# Changes to a helical minibinder against a Helicobacter radical SAM protein

The target is a radical SAM core domain-containing protein from Helicobacter, and the sequence used here may be a single domain of it. Its binding site combines the face of a helix with a nearby loop and hydrophobic strand residues.

Target sequence: MENVNTMSIKVTSKCNYACGMCPFHGEGYSADYFGQRPELKRDMTLEEIELSLKKAKDFGISTIDFTPNGEFFAHKQWREILELTSKNGMKITVTTNGGLLSEKDIQDACDLGLSHVAVSIDSISYDTYKVVRKPATKQSFENAIHAPIYFKQNSHRGGAIFMFKCKSQNSLKTKMNLVIF

Starting binder, 68 residues: MEKILKKLRAAFKENPEEGLEKSIEFSVSLRRKLKKAKKGSKEYKRLEKEYDRAMKQFEEFYEEYVEQ

Backbone model:
């Protein structure tokens, strides 16, 4: 019932990480949401995305979720996608690992209409983080942990929110979330 | 810097979410200062040491008061 006005669009099968738990990019596992060959990895074109947005409008969809099956910001034209989606009157939500995002990228994303964002962060210890997020570098780790604050400081543009998710196998105390409106 | 780290540790103890948020805000401020400083200058080297220390301290605060 919730999210009945939300449509998910997988715009890319690419990710900057090969997380052990990820069914799409983990070792020995690969899937393509669009039902093509498992080893096929591609970006949707802007034309394909616009067609999907038109269909979404026909169904009364008002929010697009770009989260599934890959990392949205790994699409070569993610700026154009945000702009196109916003111009079609849609709200935009994304869950991201944050590892590709500079402060400038985040400013651009907010300016282009990103309205709801969650940043998935497994640990604030780099040694722990890099075991989960392969092949993390110090730079991608620091991009990720700072992204929530960059989003917060730019959130005045439409009530952008973020969630700082810490995942744990054994501890309730690692499920801390930062929610900023 | 010692003064700000003491305040951040106290924030972690009282409210871990606020402590983490304020700690990341502080490291963001240091990242911005580093981008403006001339690479190779004494100021850049000082800021780099402060940033590295802050990040190590935040990991310690997080482990002490949040992860068990």
């Amino acid at each position: 019932m919730e999210n009945v006005n939300t449509m998910s669009i997988k715009v890319t099968s690419k990710c900057n990480y090969a997380c052990g738990m990820c069914p799409f990019h983990g070792e020995g596992y690969s899937a393509d949401y669009f039902g093509q060959r498992p080893e096929l990895k591609r970006d949707m074109t802007l034309e394909e995305i616009e067609l999907s947005l038109k269909k979404a409008k026909d169904f009364g969809i008002s929010t697009i979720d770009f989260t599934p099956n890959g990392e949205f910001f790994a699409h070569k034209q993610w700026r154009e996608i945000l702009e196109l989606t916003s111009k079609n009157g849609m709200k935009i939500t994304v869950t991201t690992n944050g590892g590709l995002l500079s402060e400038k990228d985040i400013q651009d994303a907010c300016d282009l209409g990103l309205s709801h964002v969650a940043v998935s962060i497994d640990s604030i210890s780099y040694d722990t983080y890099k075991v989960v997020r392969k092949p993390a570098t110090k730079q991608s780790f620091e991009n990720a942990i700072h992204a929530p604050i960059y989003f917060k400081q730019n959130s005045h543009r439409g009530g952008a929110i973020f969630m700082f998710k810490c995942k744990s196998q054994n501890s309730l105390k690692t499920k801390m979330n930062l929610v900023i409106f | 810097m010692e003064k700000i780290l003491k305040k951040l540790r106290a924030a972690f103890k009282e409210n871990p979410e606020e402590g983490l948020e304020k700690s990341i805000e502080f490291s963001v401020s240091l990242r911005r200062k580093l981008k403006k400083a001339k690479k190779g200058s004494k100021e850049y080297k000082r800021l780099e040491k402060e940033y590295d220390r802050a990040m190590k301290q935040f990991e310690e605060f997080y482990e002490e008061y949040v992860e068990q």

Below, residues numbered up to 68 are the binder's, and those above 100 are the target's. The binder's second helix lies along target His146, Ile149 and Tyr150, while its third reaches the loop at Ile124 and Ser125. All structures and effects on binding come from computed models of the complex, not from measurements. Each variant is compared with the parent sequence, meaning the best design so far.

## Histidine in place of Arg31, isoleucine in place of Val66

Together, these changes are expected to hurt binding. His31 still rests against target His146 but lacks the arginine's hydrogen bond to Tyr150, while Ile66 meets Met176 as valine does. His146 also loses its contact with binder Ile24 and trades a hydrogen bond from Ser27 for one from Tyr51. The disturbance centres near position 31, although neither change is isolated.

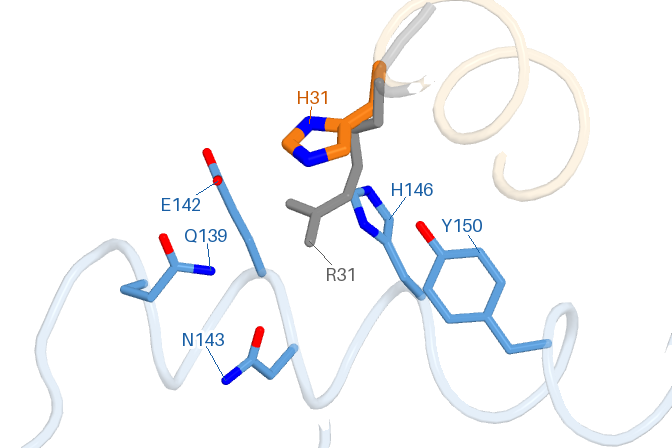
Histidine in place of Arg31, with the old side chain gray, the new one orange and target residues, including His146 and Tyr150, blue. Throughout, dashed lines are the polar contacts of just the one model drawn; a bond that most other predictions lack is treated as absent in the text.

## Asparagine in place of Arg32

This variant underperforms in silico. Arg32 forms a salt bridge with target Glu103 and a hydrogen bond with Gln153. The shorter, neutral asparagine bonds to Tyr150 instead, and binder Arg31 loses its own bond to that tyrosine. Lost reach and charge are plausible causes.

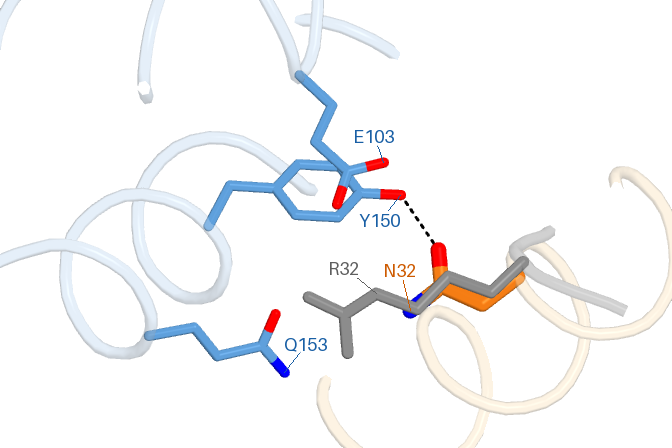
Asparagine in place of Arg32, near target Glu103, Tyr150 and Gln153.

## Phenylalanine in place of Arg32

Predicted binding is sharply reduced with phenylalanine here. The binder cannot be placed reliably, so its new contacts are unknown. A nonpolar ring presumably offers no substitute for the arginine's bonds to Glu103 and Gln153.

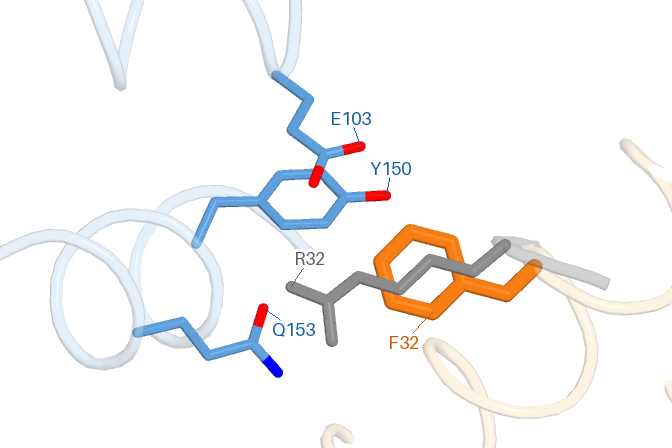
Phenylalanine in place of Arg32, with target Glu103, Tyr150 and Gln153.

## Tyrosine in place of Ser27

Tyrosine is expected to hurt badly. In the parent sequence, the small serine hydrogen-bonds to target His146 in the middle of the interface. The variant has no dependable binding arrangement, possibly because a bulky ring does not fit between the helices.

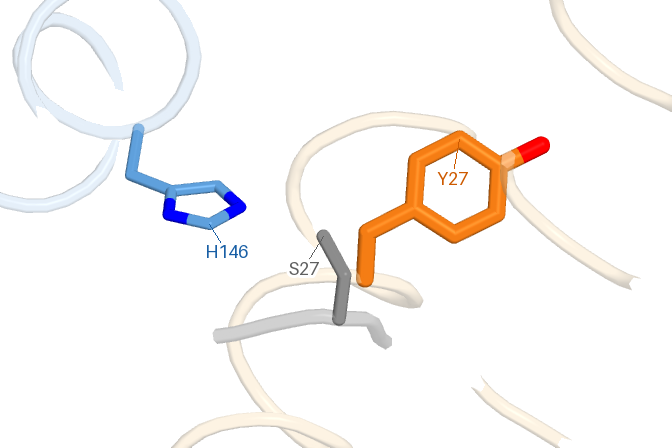
Tyrosine in place of Ser27, beside target His146.

## Glutamine in place of Arg31

The glutamine variant underperforms by a wide margin in silico. Local contacts do not explain this, since Gln31 still lies against His146 and bonds to Tyr150, and even adds a hydrogen bond to His146. Farther away, binder Glu17 and Leu20 lose Met176, Leu20 also loses Phe164, and Phe58 gains Ile124. Arginine may therefore influence how the whole helix sits.

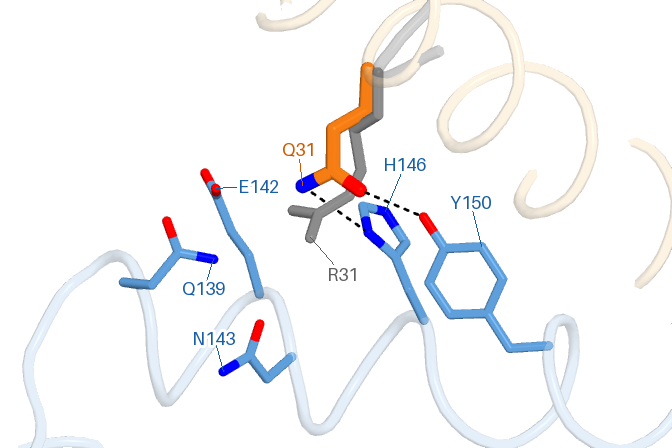
Glutamine in place of Arg31, among target Glu142, Asn143, His146 and Tyr150.

## Alanine in place of Arg31

Alanine greatly reduces predicted binding. The contacts with His146 and Tyr150 disappear, the methyl group finds no lasting partner, and the binder docks differently. Taken with histidine and glutamine, this suggests that the site prefers arginine's combination of length, charge and a flat end group.

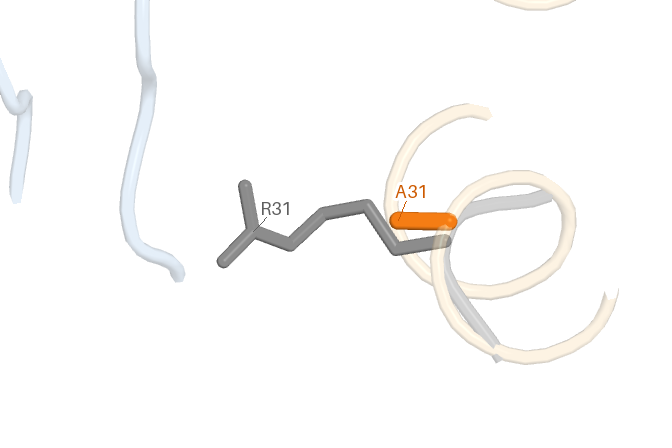
Alanine in place of Arg31, with the parent binder superimposed on the variant's pose.

## Lysine in place of both Arg32 and Glu60

This pair of changes reduces predicted binding. Lys32 preserves the links to Glu103 and Gln153, and position 60 has no stable target contact before or after. Binder Arg31, however, loses its hydrogen bond to Tyr150, as it does with Asn32. Arg32 may help position its neighbour, though an effect of the charge reversal at 60 cannot be excluded.

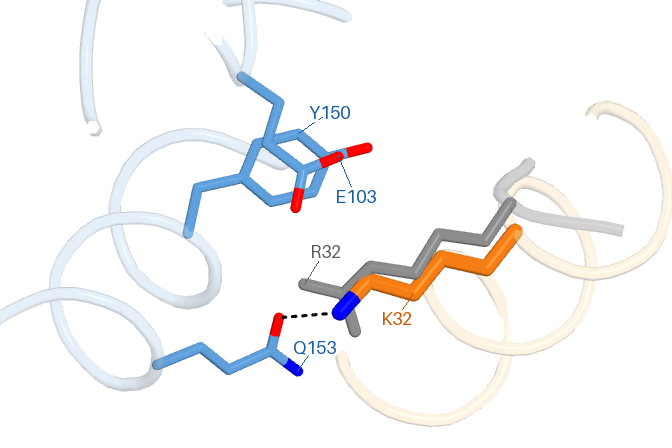
Lysine in place of Arg32, near target Glu103, Tyr150 and Gln153.

## Proline in place of Glu59, tryptophan in place of Tyr62

This variant outperforms the parent sequence in silico, and both changes are carried forward. Pro59 stays against target Ser125 without the glutamate's hydrogen bond, and Trp62 takes over the tyrosine's contact with Ile124. The binder shifts, separating Glu17 from Met176 and Leu20 from Phe164.

Proline often bends a helix, which here might settle the third helix against the target loop, while tryptophan offers a broader nonpolar face. This comparison cannot divide the credit between them.

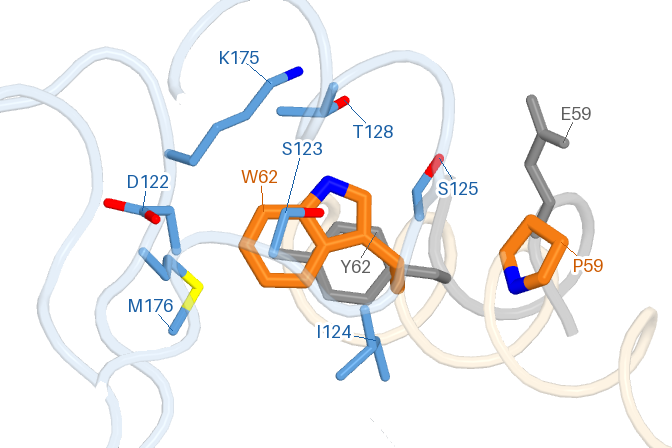
Proline in place of Glu59 and tryptophan in place of Tyr62, with target residues including Ile124, Ser125 and Met176.

## Arginine in place of both Glu25 and Met55

Predicted binding falls steeply with these changes. In the parent sequence, Glu25 lies against target Ile149 and Met55 against His146, but the variant yields no trustworthy placement. A positive charge near target Lys152 could be responsible, as could a charged group replacing methionine's nonpolar contact.

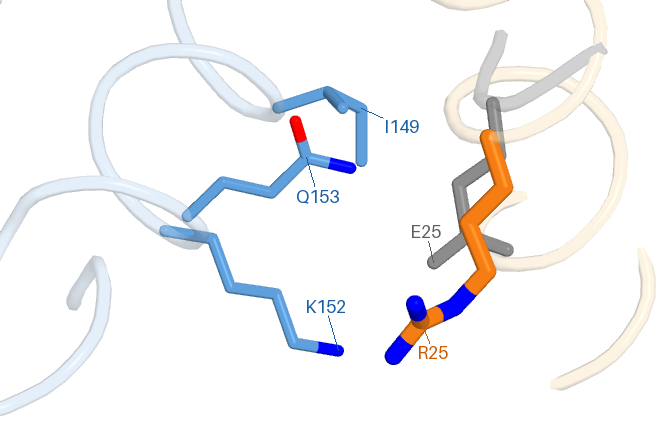
Arginine in place of Glu25, with the variant overlaid on the parent's pose beside target Ile149, Lys152 and Gln153.

## Leucine in place of Ile24

Leucine is expected to help, and it joins the parent sequence. It keeps the isoleucine's contacts with target Ile145, His146 and Ile149 and also reaches Phe162 on a strand. Moving the side chain's branch farther from the backbone seems to fill this largely hydrophobic patch better. The gain comes despite the loss of a hydrogen bond between binder Arg31 and Asn143.

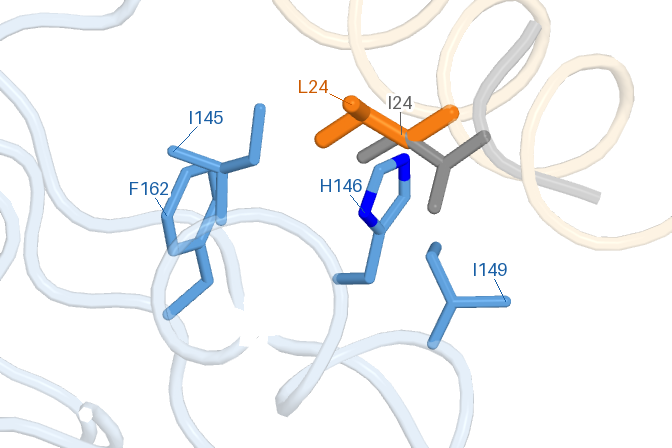
Leucine in place of Ile24, among target Ile145, His146, Ile149 and Phe162.

## Methionine in place of Pro59

Methionine underperforms heavily in silico. Proline touches both Ile124 and Ser125, whereas methionine retains only Ile124, and the binder moves. Arg31 gains contacts with Glu142, Asn143 and His146, but Ser27 and Met55 no longer nestle against His146, and Leu20 leaves Ile124. Proline's compact, rigid shape may sustain packing well beyond the loop.

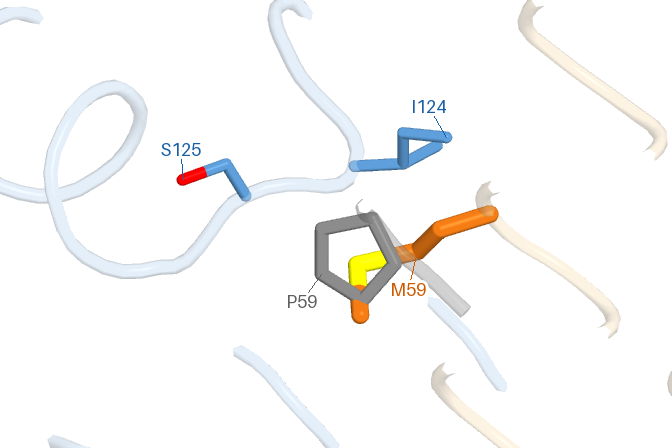
Methionine in place of Pro59, beside target Ile124 and Ser125.

## Threonine in place of Glu17

Predicted binding is essentially unchanged, and the parent sequence stands. Glu17, which touches target Met176 again in the current parent, gives way to a threonine that touches Val179. One peripheral contact appears about as useful as the other.

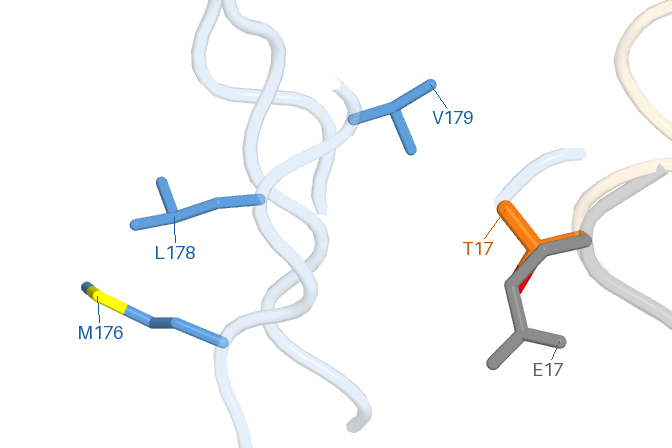
Threonine in place of Glu17, near target Met176, Leu178 and Val179.

## Arginine in place of Glu25, phenylalanine in place of Arg32

The combination is expected to hurt. Arg25 still lies against Ile149, but it puts a positive charge near Lys152 where glutamate forms a salt bridge. Phe32 gives up Glu103 and Gln153 and finds no steady partner. Binder Met55 gains a contact with Ile145, which apparently cannot offset the lost charge pairing.

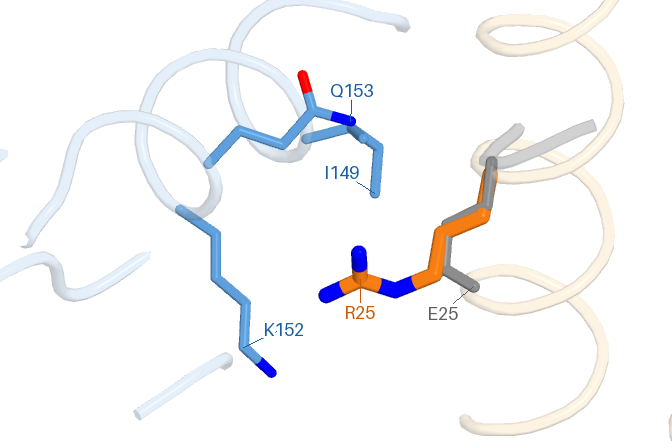
Arginine in place of Glu25, with target Ile149, Lys152 and Gln153.

## Glutamine in place of Glu25, leucine in place of Pro59

These changes cut predicted binding severely, and the modelled complex is too uncertain to read contacts from. Glutamine removes the charge that pairs with Lys152, and leucine replaces the proline seated on Ile124 and Ser125. The result echoes methionine at 59, although either change could contribute.

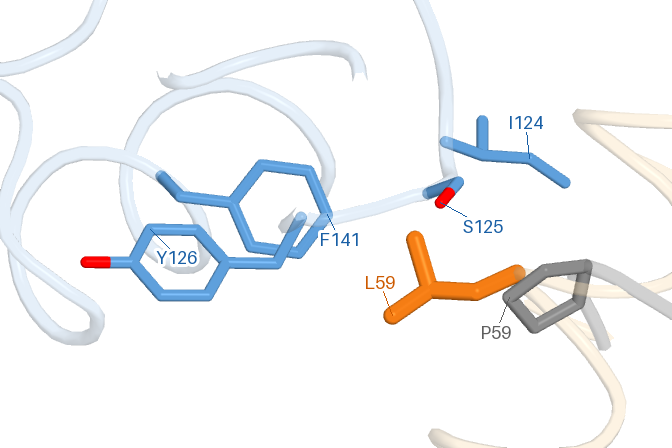
Leucine in place of Pro59, with the variant overlaid on the parent's pose near target Ile124, Ser125, Tyr126 and Phe141.

## Tryptophan in place of Glu17

This variant roughly matches the parent sequence in silico and is not kept. The large ring holds on to Met176 and adds Leu178, while binder Met55 picks up Ile145. As with threonine, position 17 seems tolerant, and extra contact there brings no clear predicted benefit.

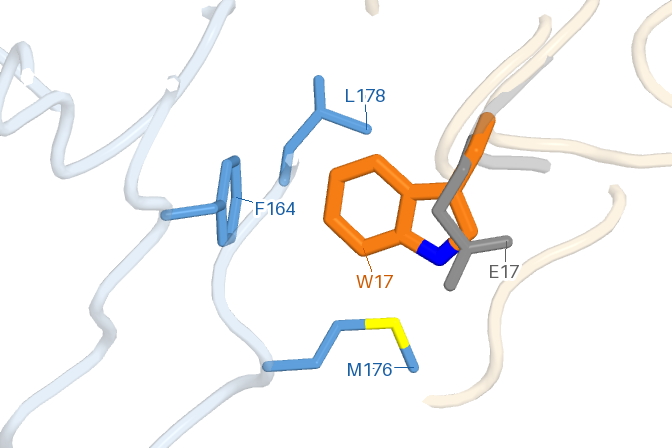
Tryptophan in place of Glu17, near target Phe164, Met176 and Leu178.

## Tyrosine in place of Leu20, glutamine in place of Glu63

Predicted binding is reduced for this pair. Leu20 sits against target Ile124 and Phe162, while Tyr20 keeps Ile124 and trades Phe162 for Leu178. Position 63 loses only a glancing contact with Ser125. Elsewhere, Leu24 parts from His146, Pro59 parts from Ile124, and the salt bridge between Glu25 and Lys152 breaks. The larger ring may wedge the surfaces apart, though its effect is not tested alone.

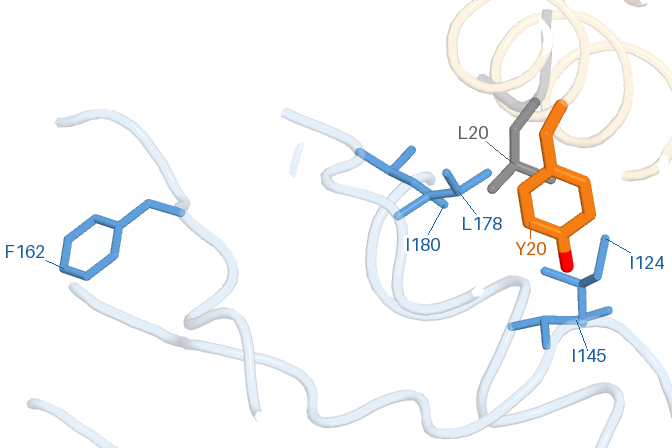
Tyrosine in place of Leu20, with target residues including Ile124, Phe162 and Leu178.

## Valine in place of Trp62

Valine is expected to make little difference, and tryptophan stays. In the parent sequence, Trp62 spans Ile124, Phe164 and Met176. Valine reaches only Ile124, and binder Leu24 loses its contact with His146. A nonpolar contact with Ile124 may thus be most of what position 62 needs to supply.

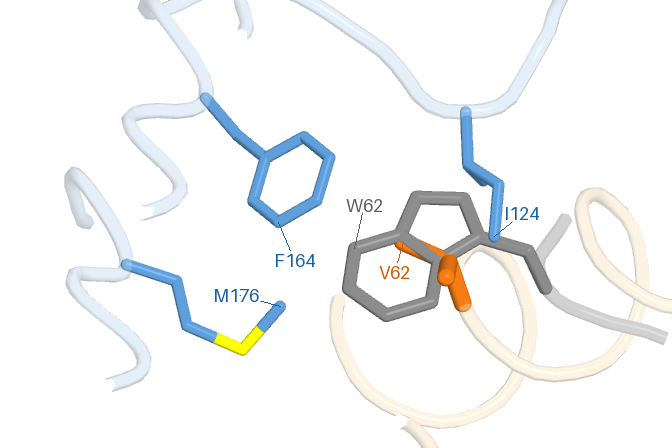
Valine in place of Trp62, beside target Ile124, Phe164 and Met176.

## Leucine in place of Ile24, proline in place of Glu59 and tryptophan in place of Tyr62 together

The best design overall carries these three changes. It far outperforms the starting binder in silico, and its interface is predicted with confidence.

Final sequence: MEKILKKLRAAFKENPEEGLEKSLEFSVSLRRKLKKAKKGSKEYKRLEKEYDRAMKQFPEFWEEYVEQ

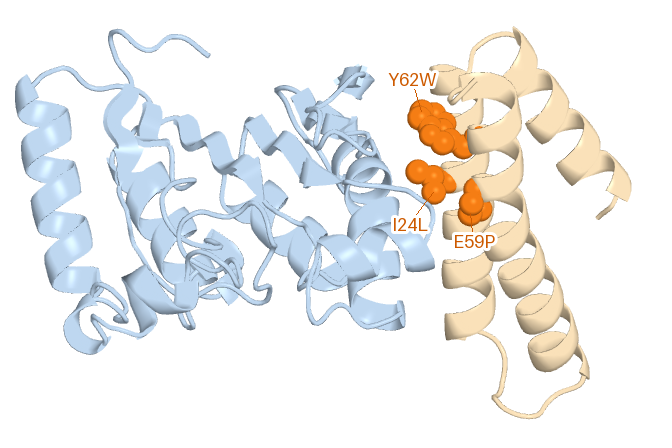
The whole final complex, with the target pale blue, the binder pale orange and the side chains that differ from the start as orange spheres.

The predictions favor a binder that closely surrounds target His146 and covers the hydrophobic surface beside it. Leu24 reaches from the target helix to Phe162, flanked by the aliphatic Leu20 and Val28. A small, hydrogen-bonding Ser27, together with Tyr51 and Met55, lines the space around the histidine. Near this core, the models prefer matched charges: Glu21 and Glu25 for target Lys152, Arg31 for Glu142 with a hydrogen bond to Tyr150, and Arg32 for Glu103 with one to Gln153.

At the target loop, the predictions favor proline at 59 and a nonpolar side chain at 62, where size seems to matter little. Position 17 accepts quite different residues. The models argue against replacing Arg31 or Arg32, putting a large ring at 27, or exchanging Pro59 for a longer hydrophobic residue. On the weaker evidence of paired changes, they also disfavor losing the negative charge at 25, placing arginine at 55, or introducing tyrosine at 20.